User: The target is a YCII-related domain-containing protein from Actinomycetota, possibly a single domain of it: MKYMLLIYGNEEAFNSIGAEALAELIRETDALNQELFESGELVGAYGVADEVNTKMVRVTGGTPVVTDGPYAEAKEFLGSFMIVDCDGLDRALEIAARAPSARHWGVEVRPLMHEANVGP

The starting design is a 79-residue minibinder: GERRQRMANAWLRQLLRRAGKLLDREAPQQSFEEQIASLDEVADALYDYHKASHGLDAEAERIFDDFYDGALARILARQ

In silico complex, binder last:
């Protein structure tokens, strides 16, 4: 079953770690991704552009309107996410606990219940 | 392909901008040797990560060189 592992950024939290901790976090993330790739559990890992690049699109009276940023003023933003295909929720939680972000900002785990059919 | 490489390099620029701010914030509390060690450690980690995830093209190499040279220049200017 597929699970979305959401890693939220927080500018204050990011600014609170040091360069050595950042380098270790990068190396640990790389090692986890490699392990999940080898086990066949990694569907993908995705970095998200800074929130300044976020756009909202609404259609009002048939006219598209594009505005900047997320709708709510929040200190947290989506920084990255992973999709894993693994043997149930317990395994997904185990993977999330091993992600270095779990000890810094936390990792949100969401089961993916539906995949749309897009073809031919 | 070319689109995938452009996206990867844009992501690299974002990560390096964040790393540079973090390095500059720590620098007042560090010796010269500590500033160099921090720069090398972060640069090596990001280089290895990007290489493993996306490979390295000429643009990525320039991005790393510009980052390292810029960070080093700021360290030297603080002395």
């Amino acid at each position: 079953m597929k699970y979305m592992l959401l890693i939220y950024g927080n500018e204050e939290a990011f600014n609170s770690i040091g360069a050595e901790a950042l380098a270790e976090l990068i190396r640990e993330t790389d090692a986890l991704n490699q392990e999940l790739f080898e086990s066949g559990e990694l569907v993908g890992a995705y970095g998200v552009a800074d929130e300044v690049n976020t756009k909202m699109v609404r259609v009002t009276g048939g006219t598209p309107v594009v505005t900047d940023g997320p709708y709510a003023e929040a200190k947290e933003f989506l920084g990255s996410f992973m999709i894993v295909d693994c043997d149930g929720l317990d395994r997904a939680l185990e993977i999330a606990a091993r992600a270095p972000s779990a000890r810094h900002w936390g990792v949100e785990v969401r089961p993916l219940m539906h995949e749309a059919n897009v073809g031919p | 392909g070319e689109r995938r490489q452009r996206m990867a390099n844009a992501w690299l620029r974002q990560l390096l901008r964040r790393a540079g701010k973090l390095l500059d914030r720590e620098a007042p509390q560090q010796s010269f040797e500590e500033q160099i060690a921090s720069l090398d450690e972060v640069a090596d980690a990001l280089y290895d990560y990007h290489k493993a995830s996306h490979g390295l093209d000429a643009e990525a190499e320039r991005i790393f060189d510009d980052f390292y040279d810029g960070a080093l220049a700021r360290i030297l200017a603080r002395q």

How does it sit on the target?

Model: Two helices make the contacts. On the binder's first helix, Trp11 rests against target Gly47 and Val48, Gln14 and Arg18 engage target Asp50, and Leu22, Arg25 and Glu26 cover the target's stretch from Asn15 to Leu22. The second helix lies along a target helix, from Ala19 to Asp30. All structures and outcomes here are computed predictions, with no binding measured.

User: Is predicted binding gained or reduced with Arg18→Pro, Leu22→Phe and Glu26→Arg in the binder?

Model: Neither; it is predicted to be about unchanged. Pro18 loses the salt bridge to target Asp50, Arg26 leaves the target, and Phe22 adds contact with target Phe14. The binder shifts and reaches target Asn33, Phe37 and Glu38, which may compensate. The starting design remains the reference, the best so far, on which each mutant is built.

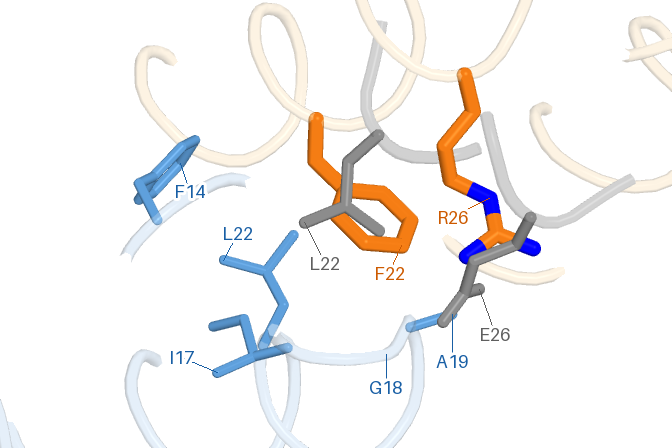
Leu22→Phe and Glu26→Arg near target Phe14 and Ala19, with old side chains gray, new ones orange and target residues blue. These views use one predicted model apiece and draw its polar contacts as dashes; some don't hold up in repeat predictions, and the text doesn't count them.

User: Could you say whether Glu26→Leu is a favourable substitution?

Model: It is predicted to be neutral. Leucine still touches target Gly18 and Ala19 but cannot hydrogen-bond to the latter's backbone, suggesting that bond is dispensable. The reference stays.

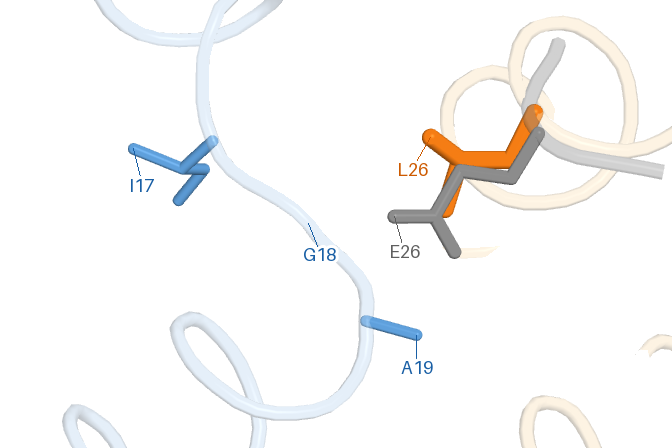
Glu26→Leu beside target Ile17, Gly18 and Ala19.

User: Tell me whether the mutant with Gln14→Lys, Arg25→Asn and Glu41→Trp gains or loses predicted affinity.

Model: Neither; modelled affinity is about the same. Lys14 trades hydrogen bonds to target Asp50 for a salt bridge, Asn25 only grazes target Asn15, and Trp41 lies against target Glu20 and Ala23. Gains and losses may cancel, and none of the three is kept.

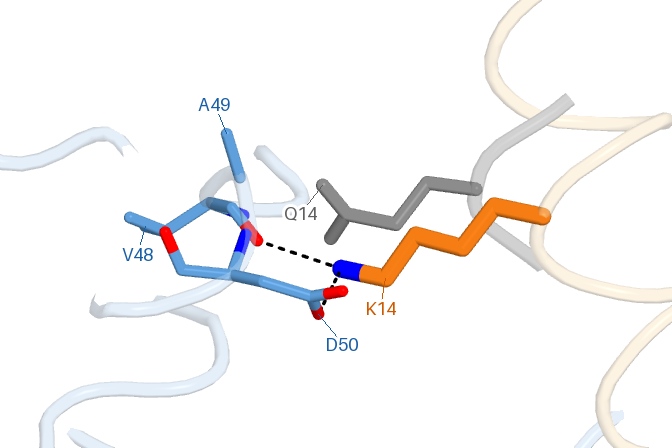
Gln14→Lys beside target Val48, Ala49 and Asp50.

User: Is modelled binding gained or reduced with Glu41→Arg?

Model: Gained, the prediction says. On the second helix, Glu41 puts a negative charge close to target Glu20. Arginine replaces that likely repulsion with a salt bridge, and binder Ser38 gains a hydrogen bond to the same glutamate. This mutant becomes the reference.

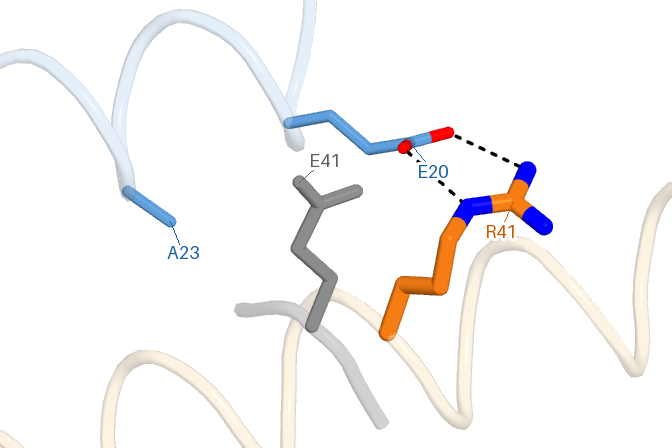
Glu41→Arg beside target Glu20 and Ala23.

User: Is Arg41→Phe a favourable change?

Model: Neither favourable nor harmful, as modelled. Phenylalanine touches target Glu20 without a salt bridge, so the earlier gain probably owes more to removing the negative charge than to adding a positive one. Arg41 stays.

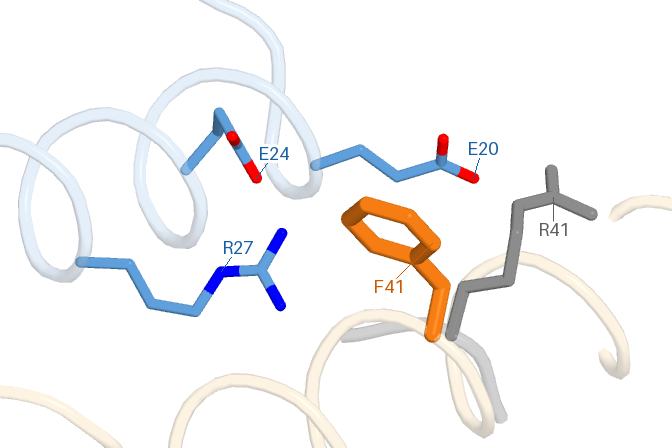
Arg41→Phe near target Glu20, Glu24 and Arg27.

User: Does the mutant with Lys21→Gln, Leu22→Tyr and Ser38→Asn gain or lose computed affinity?

Model: It is predicted to lose a great deal, and no reliable placement emerges. In the reference, binder Leu22 nestles among target Phe14, Gly18, Ala19 and Leu22, Ser38 bonds to target Glu20, and Lys21 has no steady partner. Tyrosine may be too large or polar for that niche, but its effect is not isolated.

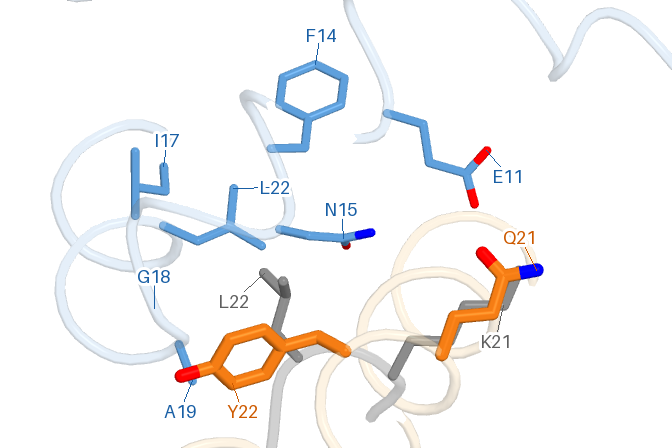
Leu22→Tyr and Lys21→Gln near target Glu11, Phe14 and Leu22.

User: Is predicted binding gained or reduced with Arg18→Lys?

Model: Neither; it is expected to hold steady. From the first helix, lysine keeps both the packing against target Phe14 and the salt bridge to target Asp50. The reference retains arginine.

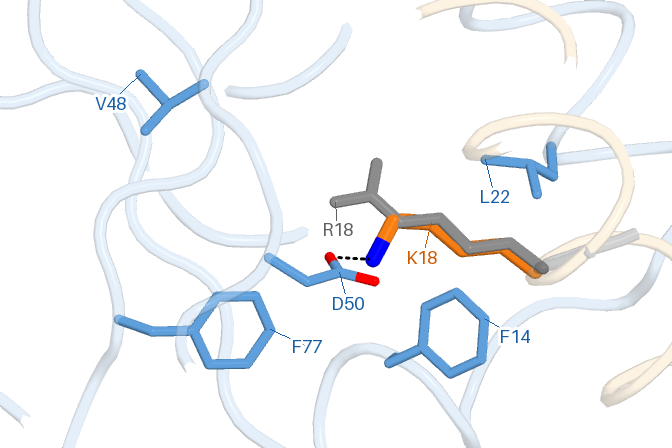
Arg18→Lys near target Phe14, Asp50 and Phe77.

User: Are Arg18→Ser, Arg25→Glu and Glu26→Ile favourable together?

Model: No, they are predicted to be strongly unfavourable, leaving the binder's position uncertain. Serine cannot replace Arg18's salt bridge to target Asp50. That is a plausible cause, though the other substitutions also alter residues touching target Asn15, Gly18 and Ala19.

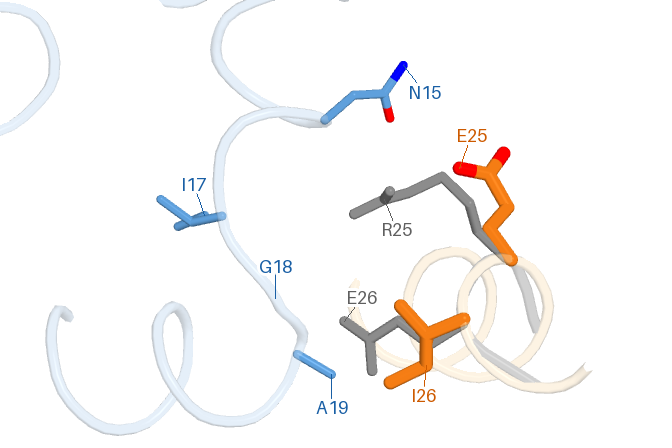
Arg25→Glu and Glu26→Ile, laid onto the reference pose, near target Asn15, Gly18 and Ala19.

User: Tell me whether the Arg18→Leu mutant gains or loses modelled affinity.

Model: It loses heavily in the prediction. Leucine packs against target Phe14 and Leu22 but offers target Asp50 no charge. Hydrophobic contact alone appears insufficient here.

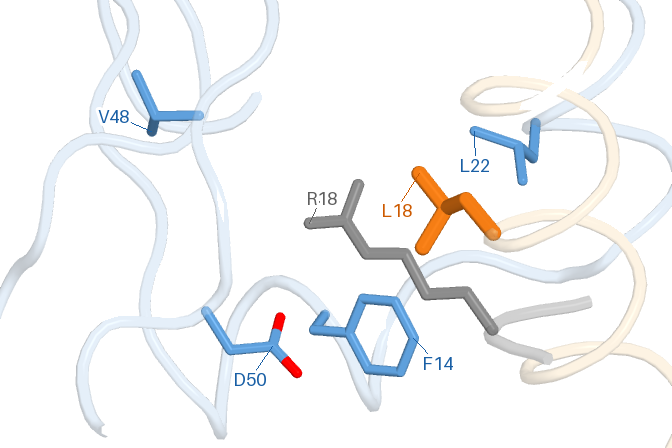
Arg18→Leu near target Phe14, Leu22 and Asp50.

User: Is computed binding gained or reduced with Arg18→Phe?

Model: Sharply reduced, as predicted, with no dependable pose. A ring might suit target Phe14, but it cannot pair with target Asp50 as arginine does.

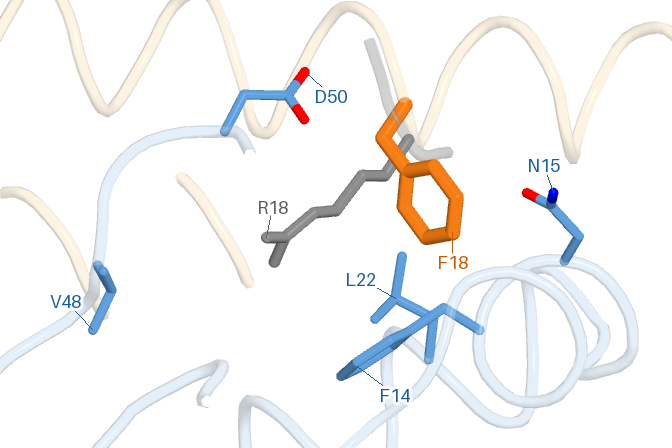
Arg18→Phe near target Phe14, Val48 and Asp50.

User: Could you say whether Gln14→Arg is favourable?

Model: No, it is predicted to be unfavourable. Arginine keeps the hydrogen bond to target Val48's backbone but exchanges the one to target Asp50's backbone for a salt bridge, while binder Arg17 loses its own bridge to that aspartate. Another arginine may crowd a site already served by binder Arg17 and Arg18.

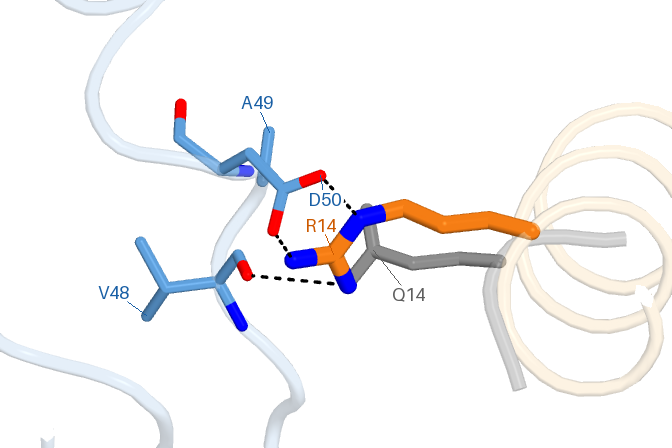
Gln14→Arg beside target Val48, Ala49 and Asp50.

User: Does the Arg25→Lys mutant gain or lose predicted affinity?

Model: Neither; computed affinity hardly moves. Both long, positive side chains rest on target Asn15, and the reference is unchanged.

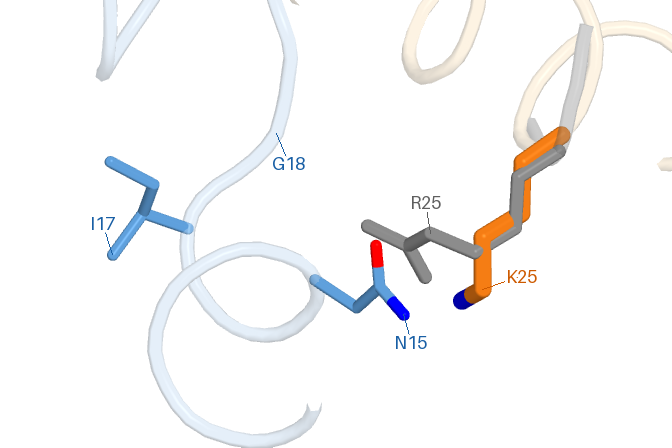
Arg25→Lys beside target Asn15, Ile17 and Gly18.

User: Is modelled binding gained or reduced with Arg17→Met, Arg18→Lys and Ala19→Met?

Model: Reduced, in the prediction. Met17 gives up a salt bridge to target Asp50, while Lys18 keeps its bridge but leaves target Phe14. Met19 presses on target Ala19, Leu22 and Ala23, where alanine scarcely reaches, and binder Trp11 and Gln14 lose contacts. Since Lys18 alone is neutral, suspicion falls on the methionines or the combination.

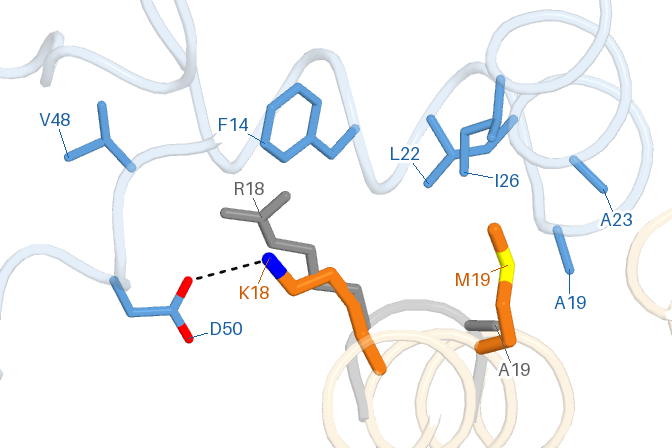
Ala19→Met and Arg18→Lys near target Phe14, Leu22, Ala23 and Asp50.

User: Is Arg18→Met a favourable substitution?

Model: No, it is computed to be highly unfavourable, and the binder finds no convincing position. Methionine is long and flexible but uncharged, again suggesting that the bridge to target Asp50 matters.

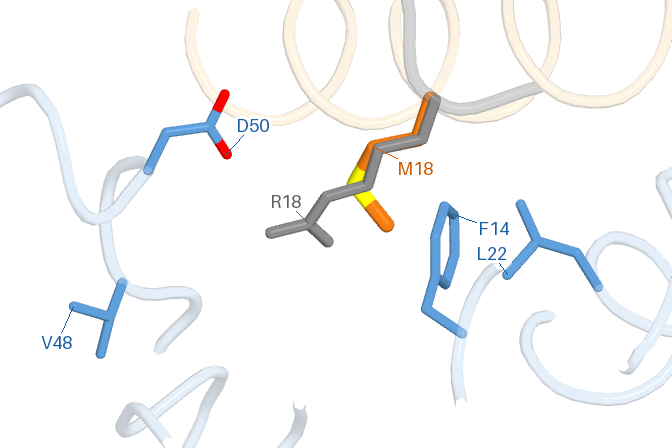
Arg18→Met near target Phe14, Leu22 and Asp50.

User: Tell me whether the Tyr49→Ser mutant gains or loses computed affinity.

Model: It gains predicted affinity. On the second helix, tyrosine lies against target Ile26 and Asp30, whereas serine hydrogen-bonds to that aspartate. Binder Leu15 and Leu46 also gain contact with target Leu22 and Ile26, respectively, so the smaller residue may let the helices settle closer. The new reference carries Arg41 and Ser49.

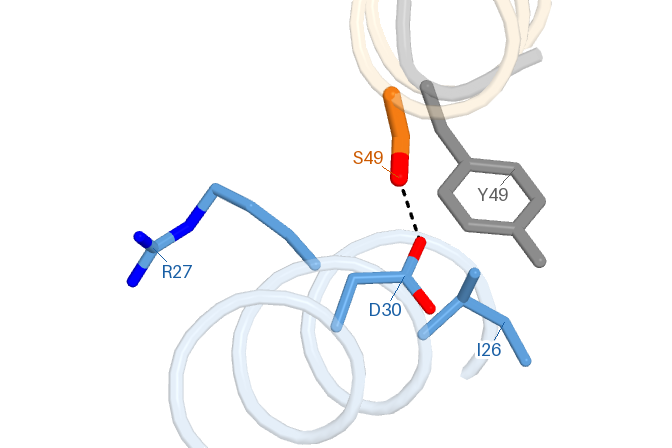
Tyr49→Ser beside target Ile26, Arg27 and Asp30.

User: Is predicted binding gained or reduced with Arg25→Ile, Arg41→Leu and Leu46→Phe?

Model: Gained, as modelled. Ile25 still touches target Asn15, though without arginine's hydrogen bonds to the target backbone. Leu41 gives up the salt bridge and rests on target Glu20 and Ala23. Phe46 contacts target Leu22 and Ile26, where leucine meets Ala23 and Ile26. Better hydrophobic packing may outweigh the lost polar bonds, but no single substitution can be credited. All three enter the reference.

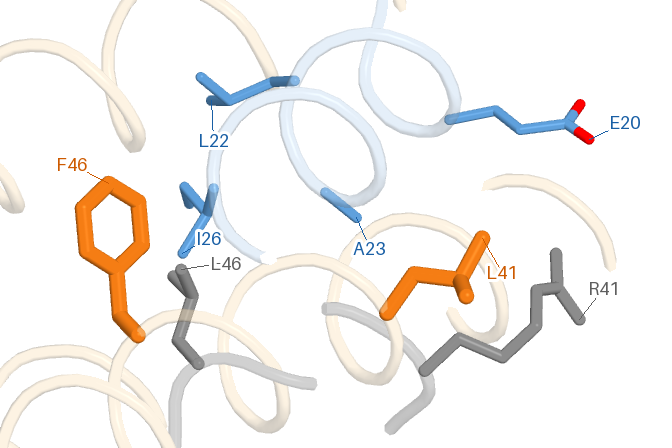
Leu46→Phe and Arg41→Leu near target Glu20, Leu22, Ala23 and Ile26.

User: Are Gln14→Tyr, Ala45→Lys and Ser49→Lys favourable together?

Model: No, the prediction is very unfavourable, with no trustworthy pose. They replace Gln14, bonded to target Val48 and Asp50, Ser49, bonded to target Asp30, and Ala45, tucked against target Ala23, Ile26 and Arg27. Added bulk at any of these sites could be responsible.

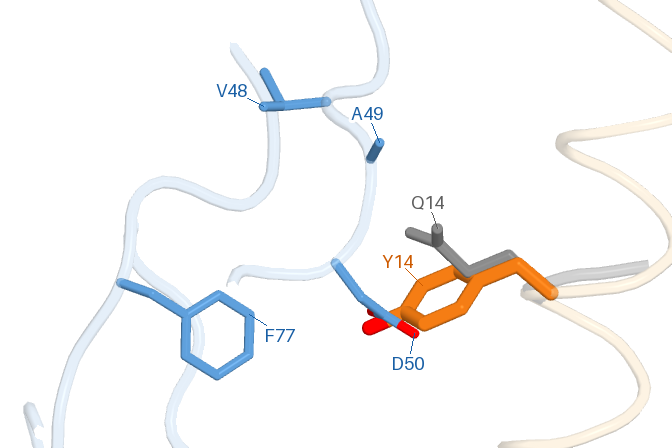
Gln14→Tyr, laid onto the reference pose, near target Val48, Asp50 and Phe77.

User: Does the mutant with Lys21→Arg, Glu26→Gln and Phe46→Ala gain or lose modelled affinity?

Model: It loses much of its predicted affinity and cannot be placed with confidence. In the reference, Lys21 pairs with target Glu11 and Glu26 touches target Gly18. Their replacements are fairly conservative, so removing the ring from target Leu22 and Ile26 is the likeliest cause, though it is not tested alone. The reference stands.

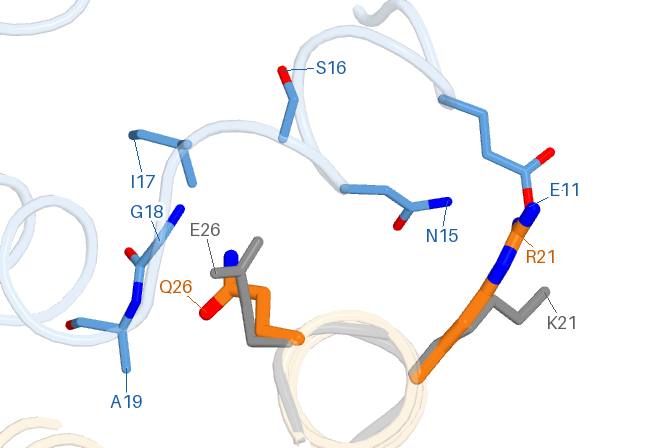
Glu26→Gln and Lys21→Arg, laid onto the reference pose, near target Glu11, Asn15 and Gly18.

User: Which design is best overall?

Model: The one carrying Arg25→Ile, Glu41→Leu, Leu46→Phe and Tyr49→Ser. It is predicted to bind far better than the start, with a confidently modelled interface. Its sequence is: GERRQRMANAWLRQLLRRAGKLLDIEAPQQSFEEQIASLDLVADAFYDSHKASHGLDAEAERIFDDFYDGALARILARQ

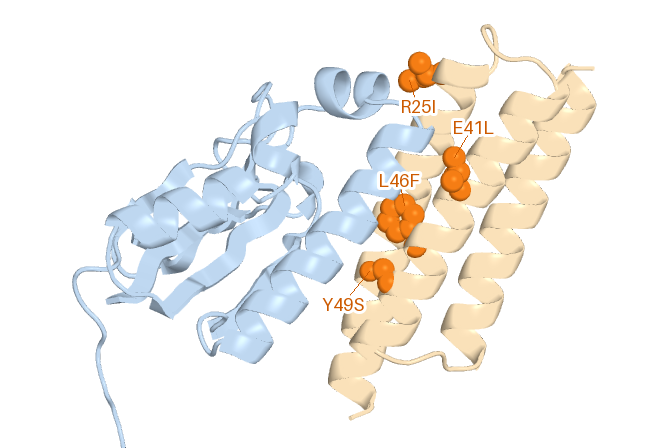
The final complex, with the target pale blue, the binder pale orange and side chains that differ from the start as orange spheres.

User: What does this target want from a binder?

Model: On the binder's first helix, the predictions favour a long, positive side chain at position 18, reaching past target Phe14 to Asp50. Arginine or lysine serves, while leucine, phenylalanine and methionine fare far worse. Proline is tolerated only in a combination that shifts the pose. Glutamine at 14 supplies hydrogen bonds to target Val48 and Asp50, and leucine at 22 fills the niche beside target Phe14. Positions 25 and 26 appear more forgiving.

On the second helix, they favour a hydrophobic or positive residue at 41, facing target Glu20, and a small hydrogen-bonding one at 49, facing target Asp30. Evidence from combined substitutions also points to a large hydrophobic residue at 46, against target Leu22 and Ile26, and a small one at 45. The things to avoid are an uncharged residue at 18, arginine at 14, a negative charge at 41 and, less certainly, extra bulk at 19 or 45.